Engineer: An arginine sits among aspartates on one helix of our target, a restriction endonuclease type IV Mrr domain-containing protein. The binder is a nanobody.

Target sequence: MSTSPTQLTLKALRKQGYRAAVVEKWNHHVKIRQDLFGIIDVLAVGNGETVAVQCTTYSNVSSRVNKIADSDAIDDIRDAGWKVLVHGWRKPKHRWECREVDVS

Starting nanobody: QGQLVESGGGLVQPGGSLRLSCADAGDFFRVFYFAWYRQAPGKERELVARIRSKGRTDYADFVKGRFTISRDNAKSTLYLQMNSLKPEDTAMYYCARINGLGTDLSLAYWGQGTRVTVSA

The two are predicted to dock like this:
């Protein structure tokens, strides 16, 4: 199975009982990745909540937190009551670990 | 215990002013929403004011016109300017980093508080 940050978050959320889906896509025509609302890679529902996650590598967490802070969409997402997370993944000793920052 | 440290409380006469500060030693101050809460003895904590990451503010009805919340992202500091103080404003004042609109206080990060006493 591929070990992309997005797939790792998807698996983790499903294990926690969420219904989760990848909501970013690659646009072949303009050669860009299109995140939902510009900042979301995985969307999940369950456990009484909606969870939006930006997925990245461990070293890029701060960059992605700043991207979310600067987004036109973040206040609308927060006002809707969505939980907004950044997941940063790394594998320092043959096991994946995740840095999670809640930016809701 | 936490990354938020309040200061600026004290004893003041009715009609006086105080400016509370809350320094955030944590990362990402500019990203988060913050609020001031207060708690008088024997009462529950109540919202005073909140400020969104981009500066939009909300105030409790009892505060309208007297207090001003603000933030200085360069200094990672939250402020509460308190004017026209009344004895009923006597309380412990807490800054908090909140999630969303702050409706779930179990998710908030709290400072230790600073005491405000308004009496003759």
């Amino acid at each position: 199975m591929s070990t992309s940050p997005t797939q790792l978050t998807l698996k983790a959320l499903r294990k926690q009982g969420y219904r989760a889906a990848v909501v970013e896509k690659w646009n072949h025509h303009v050669k860009i990745r299109q995140d939902l609302f510009g900042i979301i890679d995985v969307l999940a529902v369950g456990n009484g909540e909606t969870v939006a996650v930006q997925c990245t590598t461990y070293s890029n967490v701060s960059s992605r937190v700043n991207k979310i802070a600067d987004s036109d969409a973040i206040d609308d997402i927060r006002d809707a009551g969505w939980k907004v997370l950044v997941h940063g993944w790394r594998k320092p000793k043959h096991r994946w670990e995740c840095r999670e920052v809640d930016v809701s | 215990q936490g990354q938020l440290v309040e200061s600026g409380g004290g004893l003041v006469q009715p009609g006086g002013s105080l400016r509370l500060s809350c320094a955030d030693a944590g990362d990402f101050f500019r990203v988060f929403y913050f609020a001031w809460y207060r708690q008088a003895p024997g009462k529950e904590r109540e919202l005073v004011a909140r400020i969104r990451s981009k500066g939009r503010t909300d105030y409790a009805d009892f505060v309208k016109g007297r207090f001003t919340i603000s933030r200085d992202n360069a200094k990672s500091t939250l402020y509460l300017q308190m004017n026209s103080l009344k004895p009923e404003d006597t309380a412990m004042y807490y800054c908090a980093r909140i999630n969303g609109l702050g409706t779930d206080l179990s998710l908030a990060y709290w400072g230790q508080g600073t005491r405000v006493t308004v009496s003759a």

Analyst: Every structure and every effect on binding here comes from computation, not measurement. Numbering is sequential along each chain and follows no antibody scheme. The starting nanobody has no reliable placement on the target, so its contacts are unknown.

Engineer: The first step is F28L+Y33M, both in CDR1. How does it compare?

Analyst: It scores below the start, which remains the running best. The variant has no reliable placement either, so contacts cannot explain the difference.

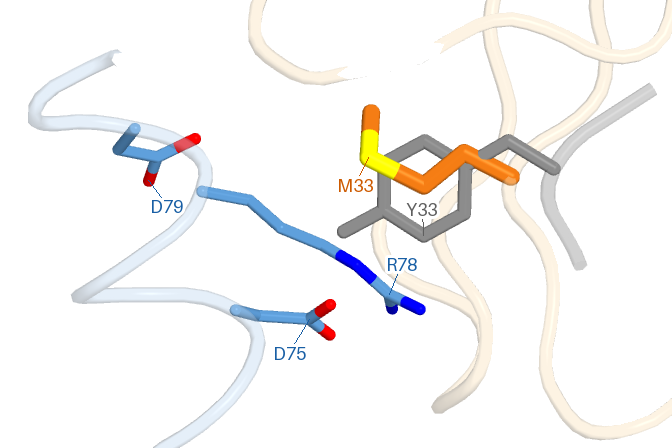
Y33M beside target D75, R78 and D79, with the old side chain gray, the new one orange and target residues blue. Each close-up shows one of several predicted models, with close polar atoms joined by dashes; only those that persist from model to model count as bonds in the text.

Engineer: What about N99R+G102S, in CDR3 of the starting design?

Analyst: Predicted affinity rises, making this the running best. The nanobody now settles into a definite position, where R99 forms a salt bridge with target E49 and lies against K83 and S104. Binder S102 makes no consistent contact. The long, charged arginine is the likelier contributor, though neither substitution is tested alone.

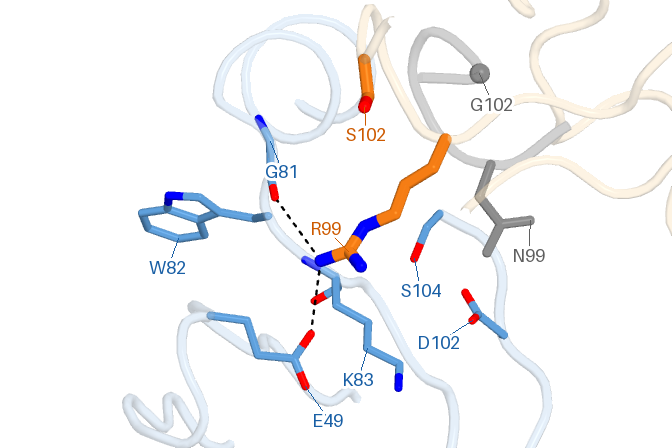
N99R+G102S with target E49, K83 and S104.

Engineer: Next is V31D+Y33E. V31 nestles against target V65, A69 and V103, its backbone bonding to R78. Y33 hydrogen-bonds to target D75 and D79 and leans on R78.

Analyst: The modelled interface deteriorates sharply, and the nanobody can no longer be placed with confidence. Charge in a hydrophobic patch, or another acid near two aspartates, could be responsible.

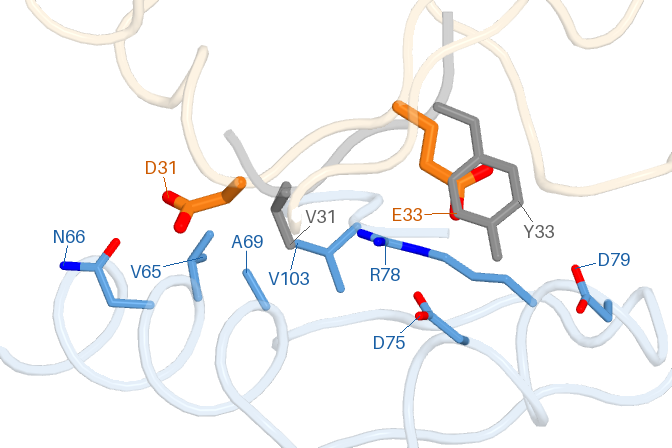
V31D+Y33E with target V65, A69, D75, R78, D79 and V103.

Engineer: And V31E alone, at that same patch of target valines and alanine?

Analyst: It scores far below the running best, with no dependable placement. An acid at position 31 is enough to do the damage, probably because it must shed water to sit among nonpolar groups.

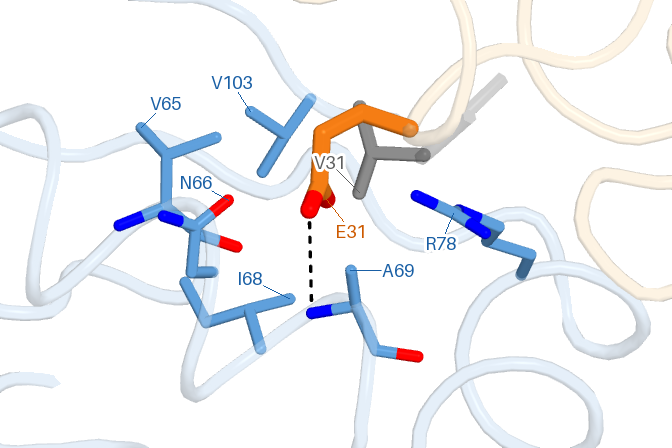
V31E with target V65, A69, R78 and V103.

Engineer: Y33L+I98Y replaces the tyrosine that meets target D75, R78 and D79, and a CDR3 isoleucine that grazes target S104.

Analyst: The pair is predicted to diminish binding, and the binding position becomes uncertain. Leucine cannot supply the tyrosine's hydrogen bonds, although added bulk at 98 might also matter.

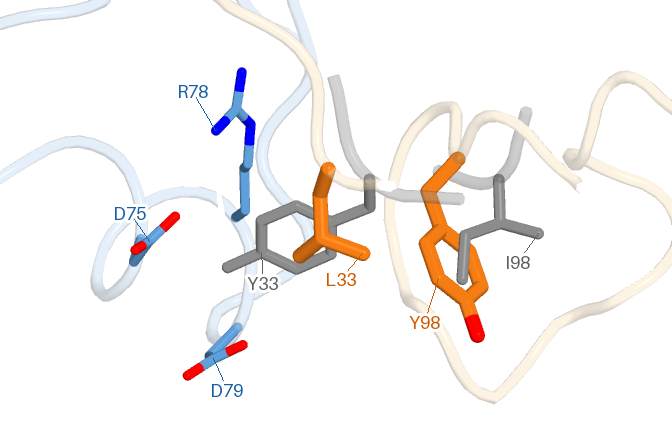
Y33L+I98Y with target D75, R78 and D79.

Engineer: How about F28M+R30I in CDR1? F28 rests on target S62, V65 and V101. R30 hydrogen-bonds to target N66, touches A69 and pairs with D70.

Analyst: Predicted affinity falls steeply. No trustworthy arrangement emerges, but isoleucine can replace neither arginine's charge nor its hydrogen bond, a plausible cost alongside the loss of the ring at 28.

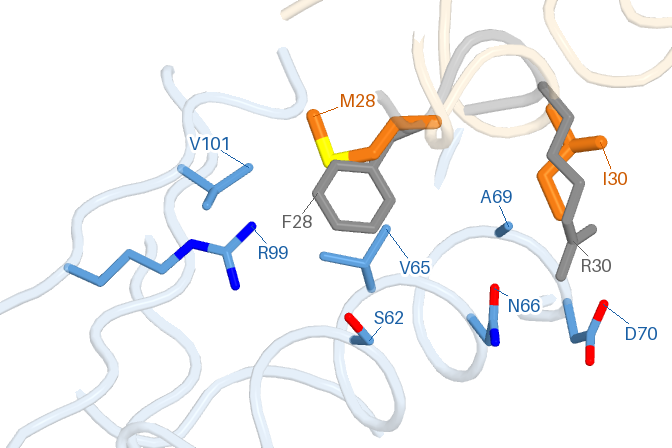
F28M+R30I with target S62, V65, N66, D70 and V101.

Engineer: Take S53Y+R99D. S53, in CDR2, hydrogen-bonds to target D75 and R78, while binder R99 meets target E49, K83 and S104.

Analyst: This scores far below the running best and leaves the placement unresolved. Reversing the charge near target E49 may cause repulsion, and tyrosine may be too large for the serine's space.

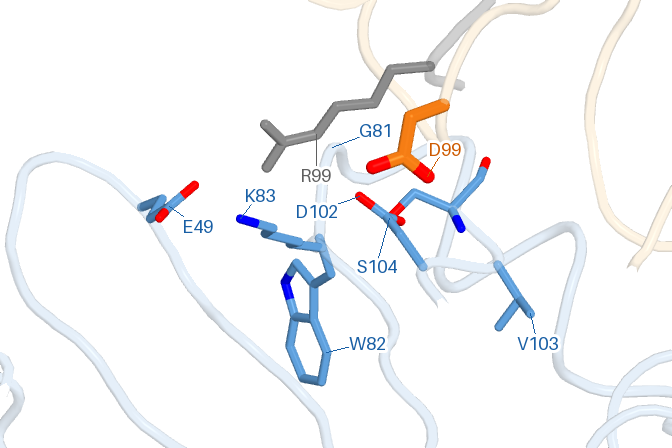
R99D with target E49, K83, D102 and S104.

Engineer: Now R30K+R52K. R30 contacts target N66, A69 and D70, and R52, in CDR2, forms a salt bridge with target D79.

Analyst: Predicted affinity is about level, so the running best stays. Both lysines keep the salt bridges, although hydrogen bonds from position 30 to target N66 and from Y33 to the target's D75 backbone disappear. Positive charge seems to do most of the work at 30 and 52 in this design.

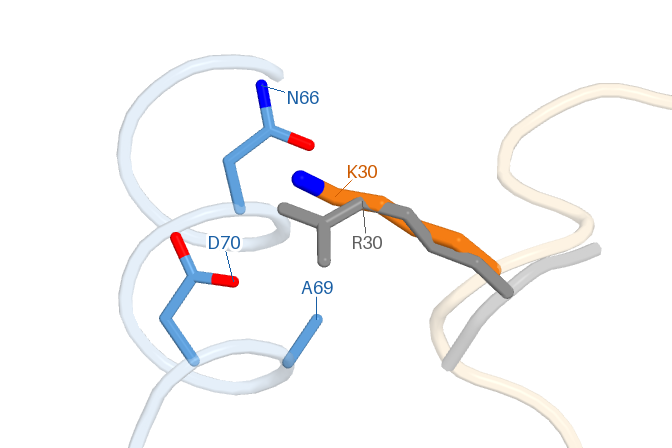
R30K with target N66, A69 and D70.

Engineer: What does F32Y do? That CDR1 phenylalanine lies against target V103.

Analyst: The modelled interface improves, and F32Y joins the running best. The ring still meets V103, and the tyrosine adds a hydrogen bond to the backbone of target D102. The hydroxyl probably provides a polar anchor at no cost in packing. Binder R99 loses its salt bridge to target E49, suggesting that pairing is dispensable.

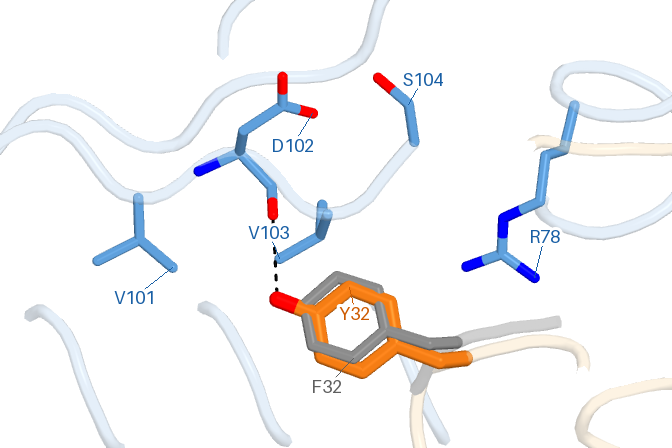
F32Y with target D102, V103 and S104.

Engineer: On that design comes F28L+R30I. F28 still sits on target S62, V65 and V101, and R30 engages target N66, A69 and D70.

Analyst: Predicted affinity falls a long way. L28 only brushes the two target valines, and I30 hardly reaches target N66. Losing arginine's salt bridge and hydrogen bonds is a likely cause, but the looser packing at 28 cannot be separated from it.

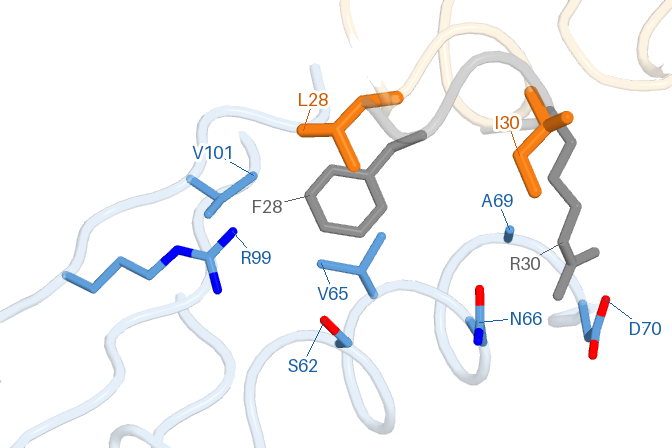
F28L+R30I with target V65, N66, D70 and V101.

Engineer: And Y33W+K54Q? Y33 lies across target D75, R78 and D79, bonding to both acids. K54, in CDR2, bonds to the target backbone at A69 and S71.

Analyst: It scores about the same and is not carried forward. W33 keeps a hydrogen bond to target D75 and contact with R78, while Q54 preserves both backbone bonds, which apparently need no charge. Binder V31 gains contact with target I68, and S53 loses its bond to target D75.

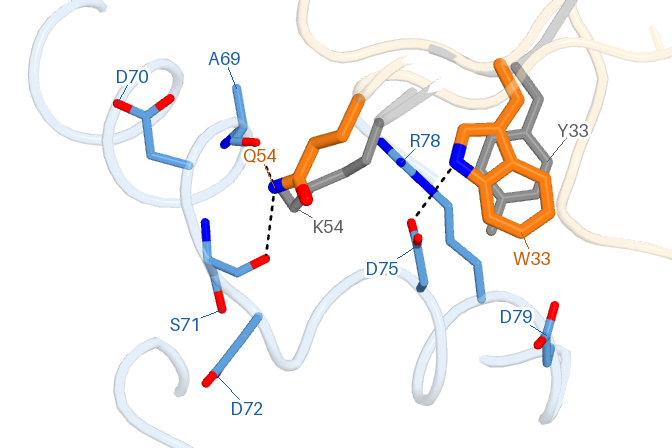
Y33W+K54Q with target A69, S71, D75 and R78.

Engineer: Then F28L+Y33D, replacing the ring on target S62, V65 and V101 and the ring on target D75, R78 and D79.

Analyst: This is predicted to boost binding greatly, and both substitutions enter the running best. D33 forms a salt bridge with target R78, despite the like charge of D75 nearby. Binder R52 gains a salt bridge to D75 and a hydrogen bond to its backbone, perhaps offsetting that repulsion, and Y32 gains contact with target S104. L28 makes only glancing contacts, and binder R30, S53 and K54 each lose one. The interlocking charges are the likeliest explanation, though the step does not isolate them.

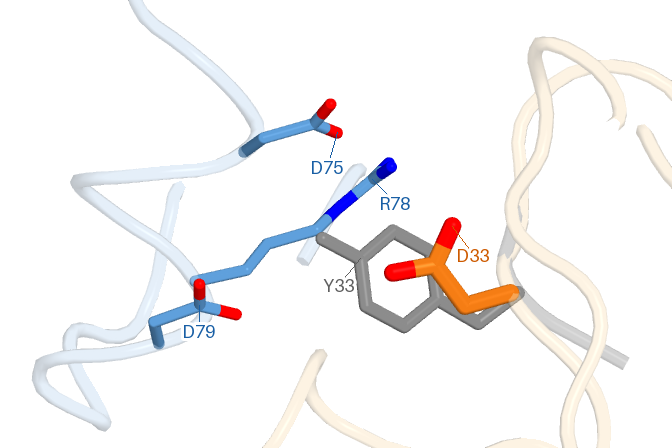
Y33D with target D75, R78 and D79.

Engineer: What about R52K+G100L? R52 now pairs with target D75 and D79, and G100, in CDR3, skims target R78 and D79.

Analyst: The modelled interface deteriorates badly, leaving no credible placement. Lysine at 52 is tolerated in the earlier pairing, but may span two acids less well than arginine does. Leucine could also crowd the glycine's space or distort the loop.

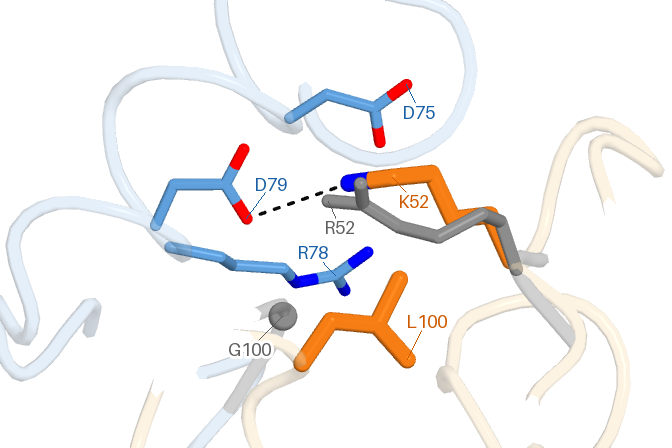
R52K+G100L with target D75, R78 and D79.

Engineer: Next, R99A+S102A. Binder R99 now lies along target R78, G81, W82 and S104, bonding to the backbones of G81 and W82. S102 just reaches target D79.

Analyst: It scores below the running best. A99 retains only target S104, and A102 has no lasting contact. Binder R97 loses its salt bridge to target D102, and L101 its backbone bond to target D79. Gains elsewhere, including a bridge from binder R50 to D79, do not compensate. The arginine at 99 may help seat the whole loop.

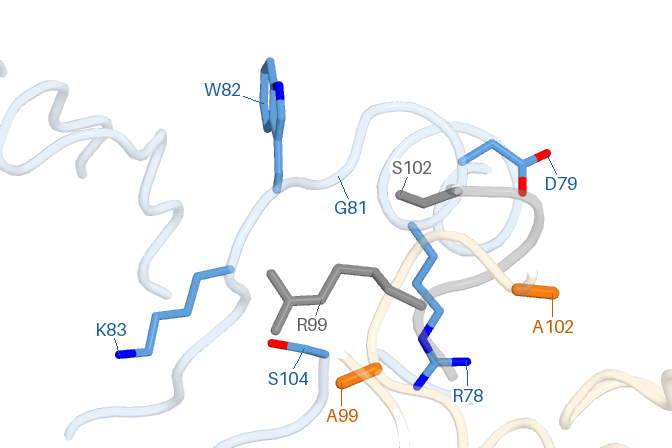
R99A+S102A with target R78, D79, G81, W82 and S104.

Engineer: How does D33W fare by itself? The aspartate pairs with target R78 and sits close to D75.

Analyst: Predicted affinity falls sharply. W33 hydrogen-bonds to target D75 and covers R78 and D79, but the salt bridge is gone, and binder V31, Y32 and R52 each lose a contact. This single substitution supports the idea that a small acid suits the spot better than a broad ring.

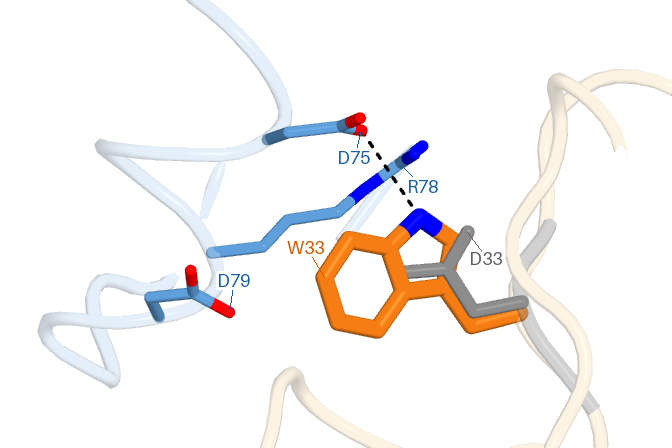
D33W with target D75, R78 and D79.

Engineer: Consider S53L+R99L. S53 now has only slight contact with target R78, while binder R99 bonds to the target backbone at G81 and W82.

Analyst: Together they are predicted to diminish binding greatly. L53 meets target A69, and L99 still rests against target R78, G81 and S104, but its side chain cannot form hydrogen bonds. Packing alone seems a poor replacement, though bulk at 53 may share the blame.

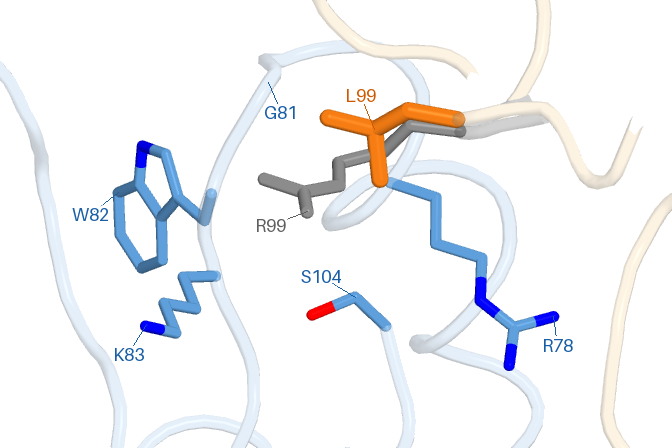
R99L with target R78, G81, W82 and S104.

Engineer: And R30K+G100D? R30 bonds to target N66 and pairs with D70, and G100 lightly touches target R78 and D79.

Analyst: The variant scores far below the running best. K30 merely grazes target N66, without the D70 bridge that lysine keeps in the earlier step. D100 presses against target D79, and binder R99 loses some packing. Acid against acid may shift the nanobody, so lysine cannot be blamed alone. A new bridge from K54 to target D72 does not rescue it.

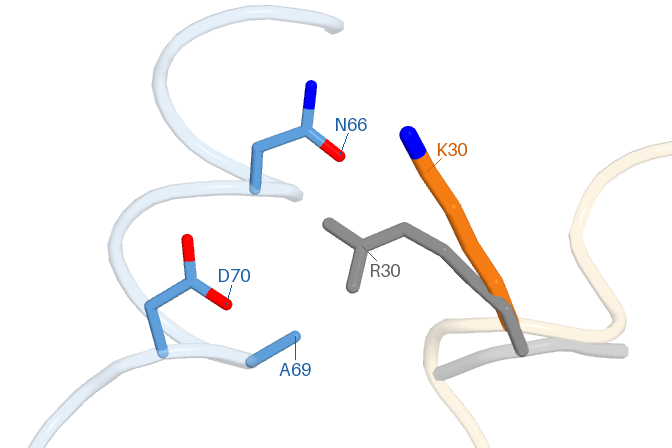
R30K with target N66, A69 and D70.

Engineer: What happens with V31K+R99Q? V31 touches target A69 and bonds through its backbone to R78. Binder R99 holds the target backbone at G81 and W82.

Analyst: Predicted affinity falls heavily, and no clear binding position remains. Lysine may fit the nonpolar surroundings of 31 as poorly as the acids appear to, while glutamine lacks arginine's reach and charge.

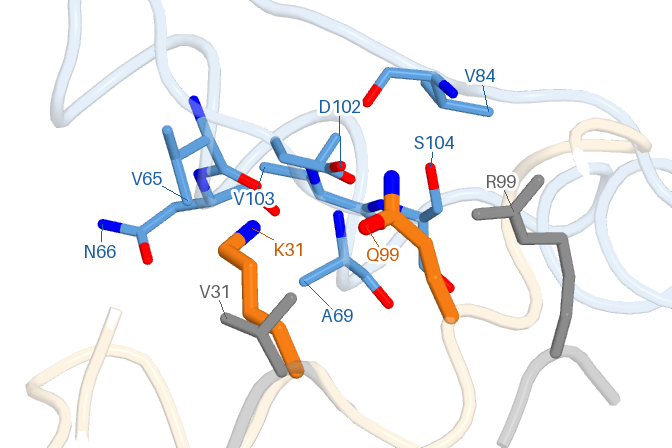
V31K+R99Q with target V65, A69, V103 and S104.

Engineer: Now D33E+S53V. D33 forms its salt bridge with target R78, which S53 only brushes.

Analyst: The modelled interface deteriorates severely. E33 touches target R78 without forming the bridge, yet stays near the like charge of D75. V53 makes only faint contacts, and binder R52 and K54 each lose a bond to the target backbone. The extra carbon may misplace the acid, or the branched valine may disturb CDR2.

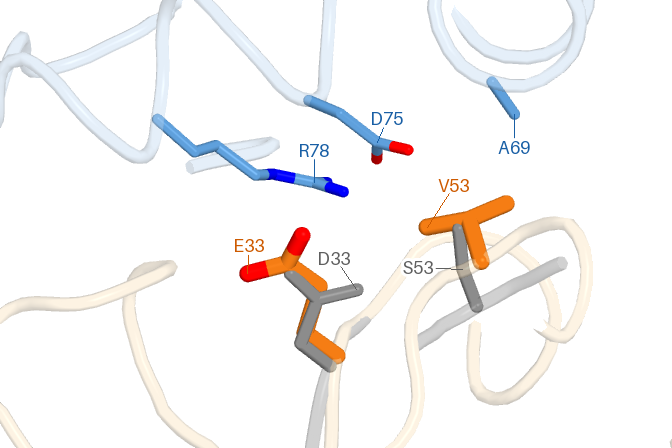
D33E+S53V with target A69, D75 and R78.

Engineer: Which design comes out best overall?

Analyst: The one carrying F28L+F32Y+Y33D+N99R+G102S. It scores far above the start and has a confidently modelled interface.

Final nanobody: QGQLVESGGGLVQPGGSLRLSCADAGDLFRVYDFAWYRQAPGKERELVARIRSKGRTDYADFVKGRFTISRDNAKSTLYLQMNSLKPEDTAMYYCARIRGLSTDLSLAYWGQGTRVTVSA

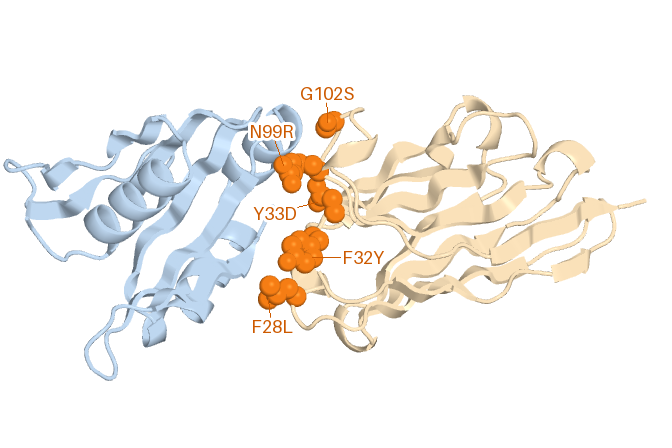
The whole final complex, with the target pale blue, the binder pale orange and side chains that differ from the start as orange spheres.

Engineer: So what does this target want from a binder?

Analyst: The predictions favor matching the charges around target R78: a short acid at binder 33 pairs with it, while binder R52 spans the flanking D75 and D79. Binder R30 and R97 meet two more target acids, D70 and D102.

They also favor hydrogen bonds to the target's backbone, from Y32 to D102, from R99 to G81 and W82, and from K54 to S71, where a neutral donor may suffice. Small, nonpolar V31 suits target A69, and binder L101 rests on target D79. Binder L28 and S102 make little contact and have no demonstrated benefit of their own.

The clearest things to avoid are an acid at 31 and tryptophan in place of D33. Paired substitutions also argue, less directly, against lysine at 31, a longer acid at 33, removing the positive charge at 30 or 99, and enlarging S53 or G100.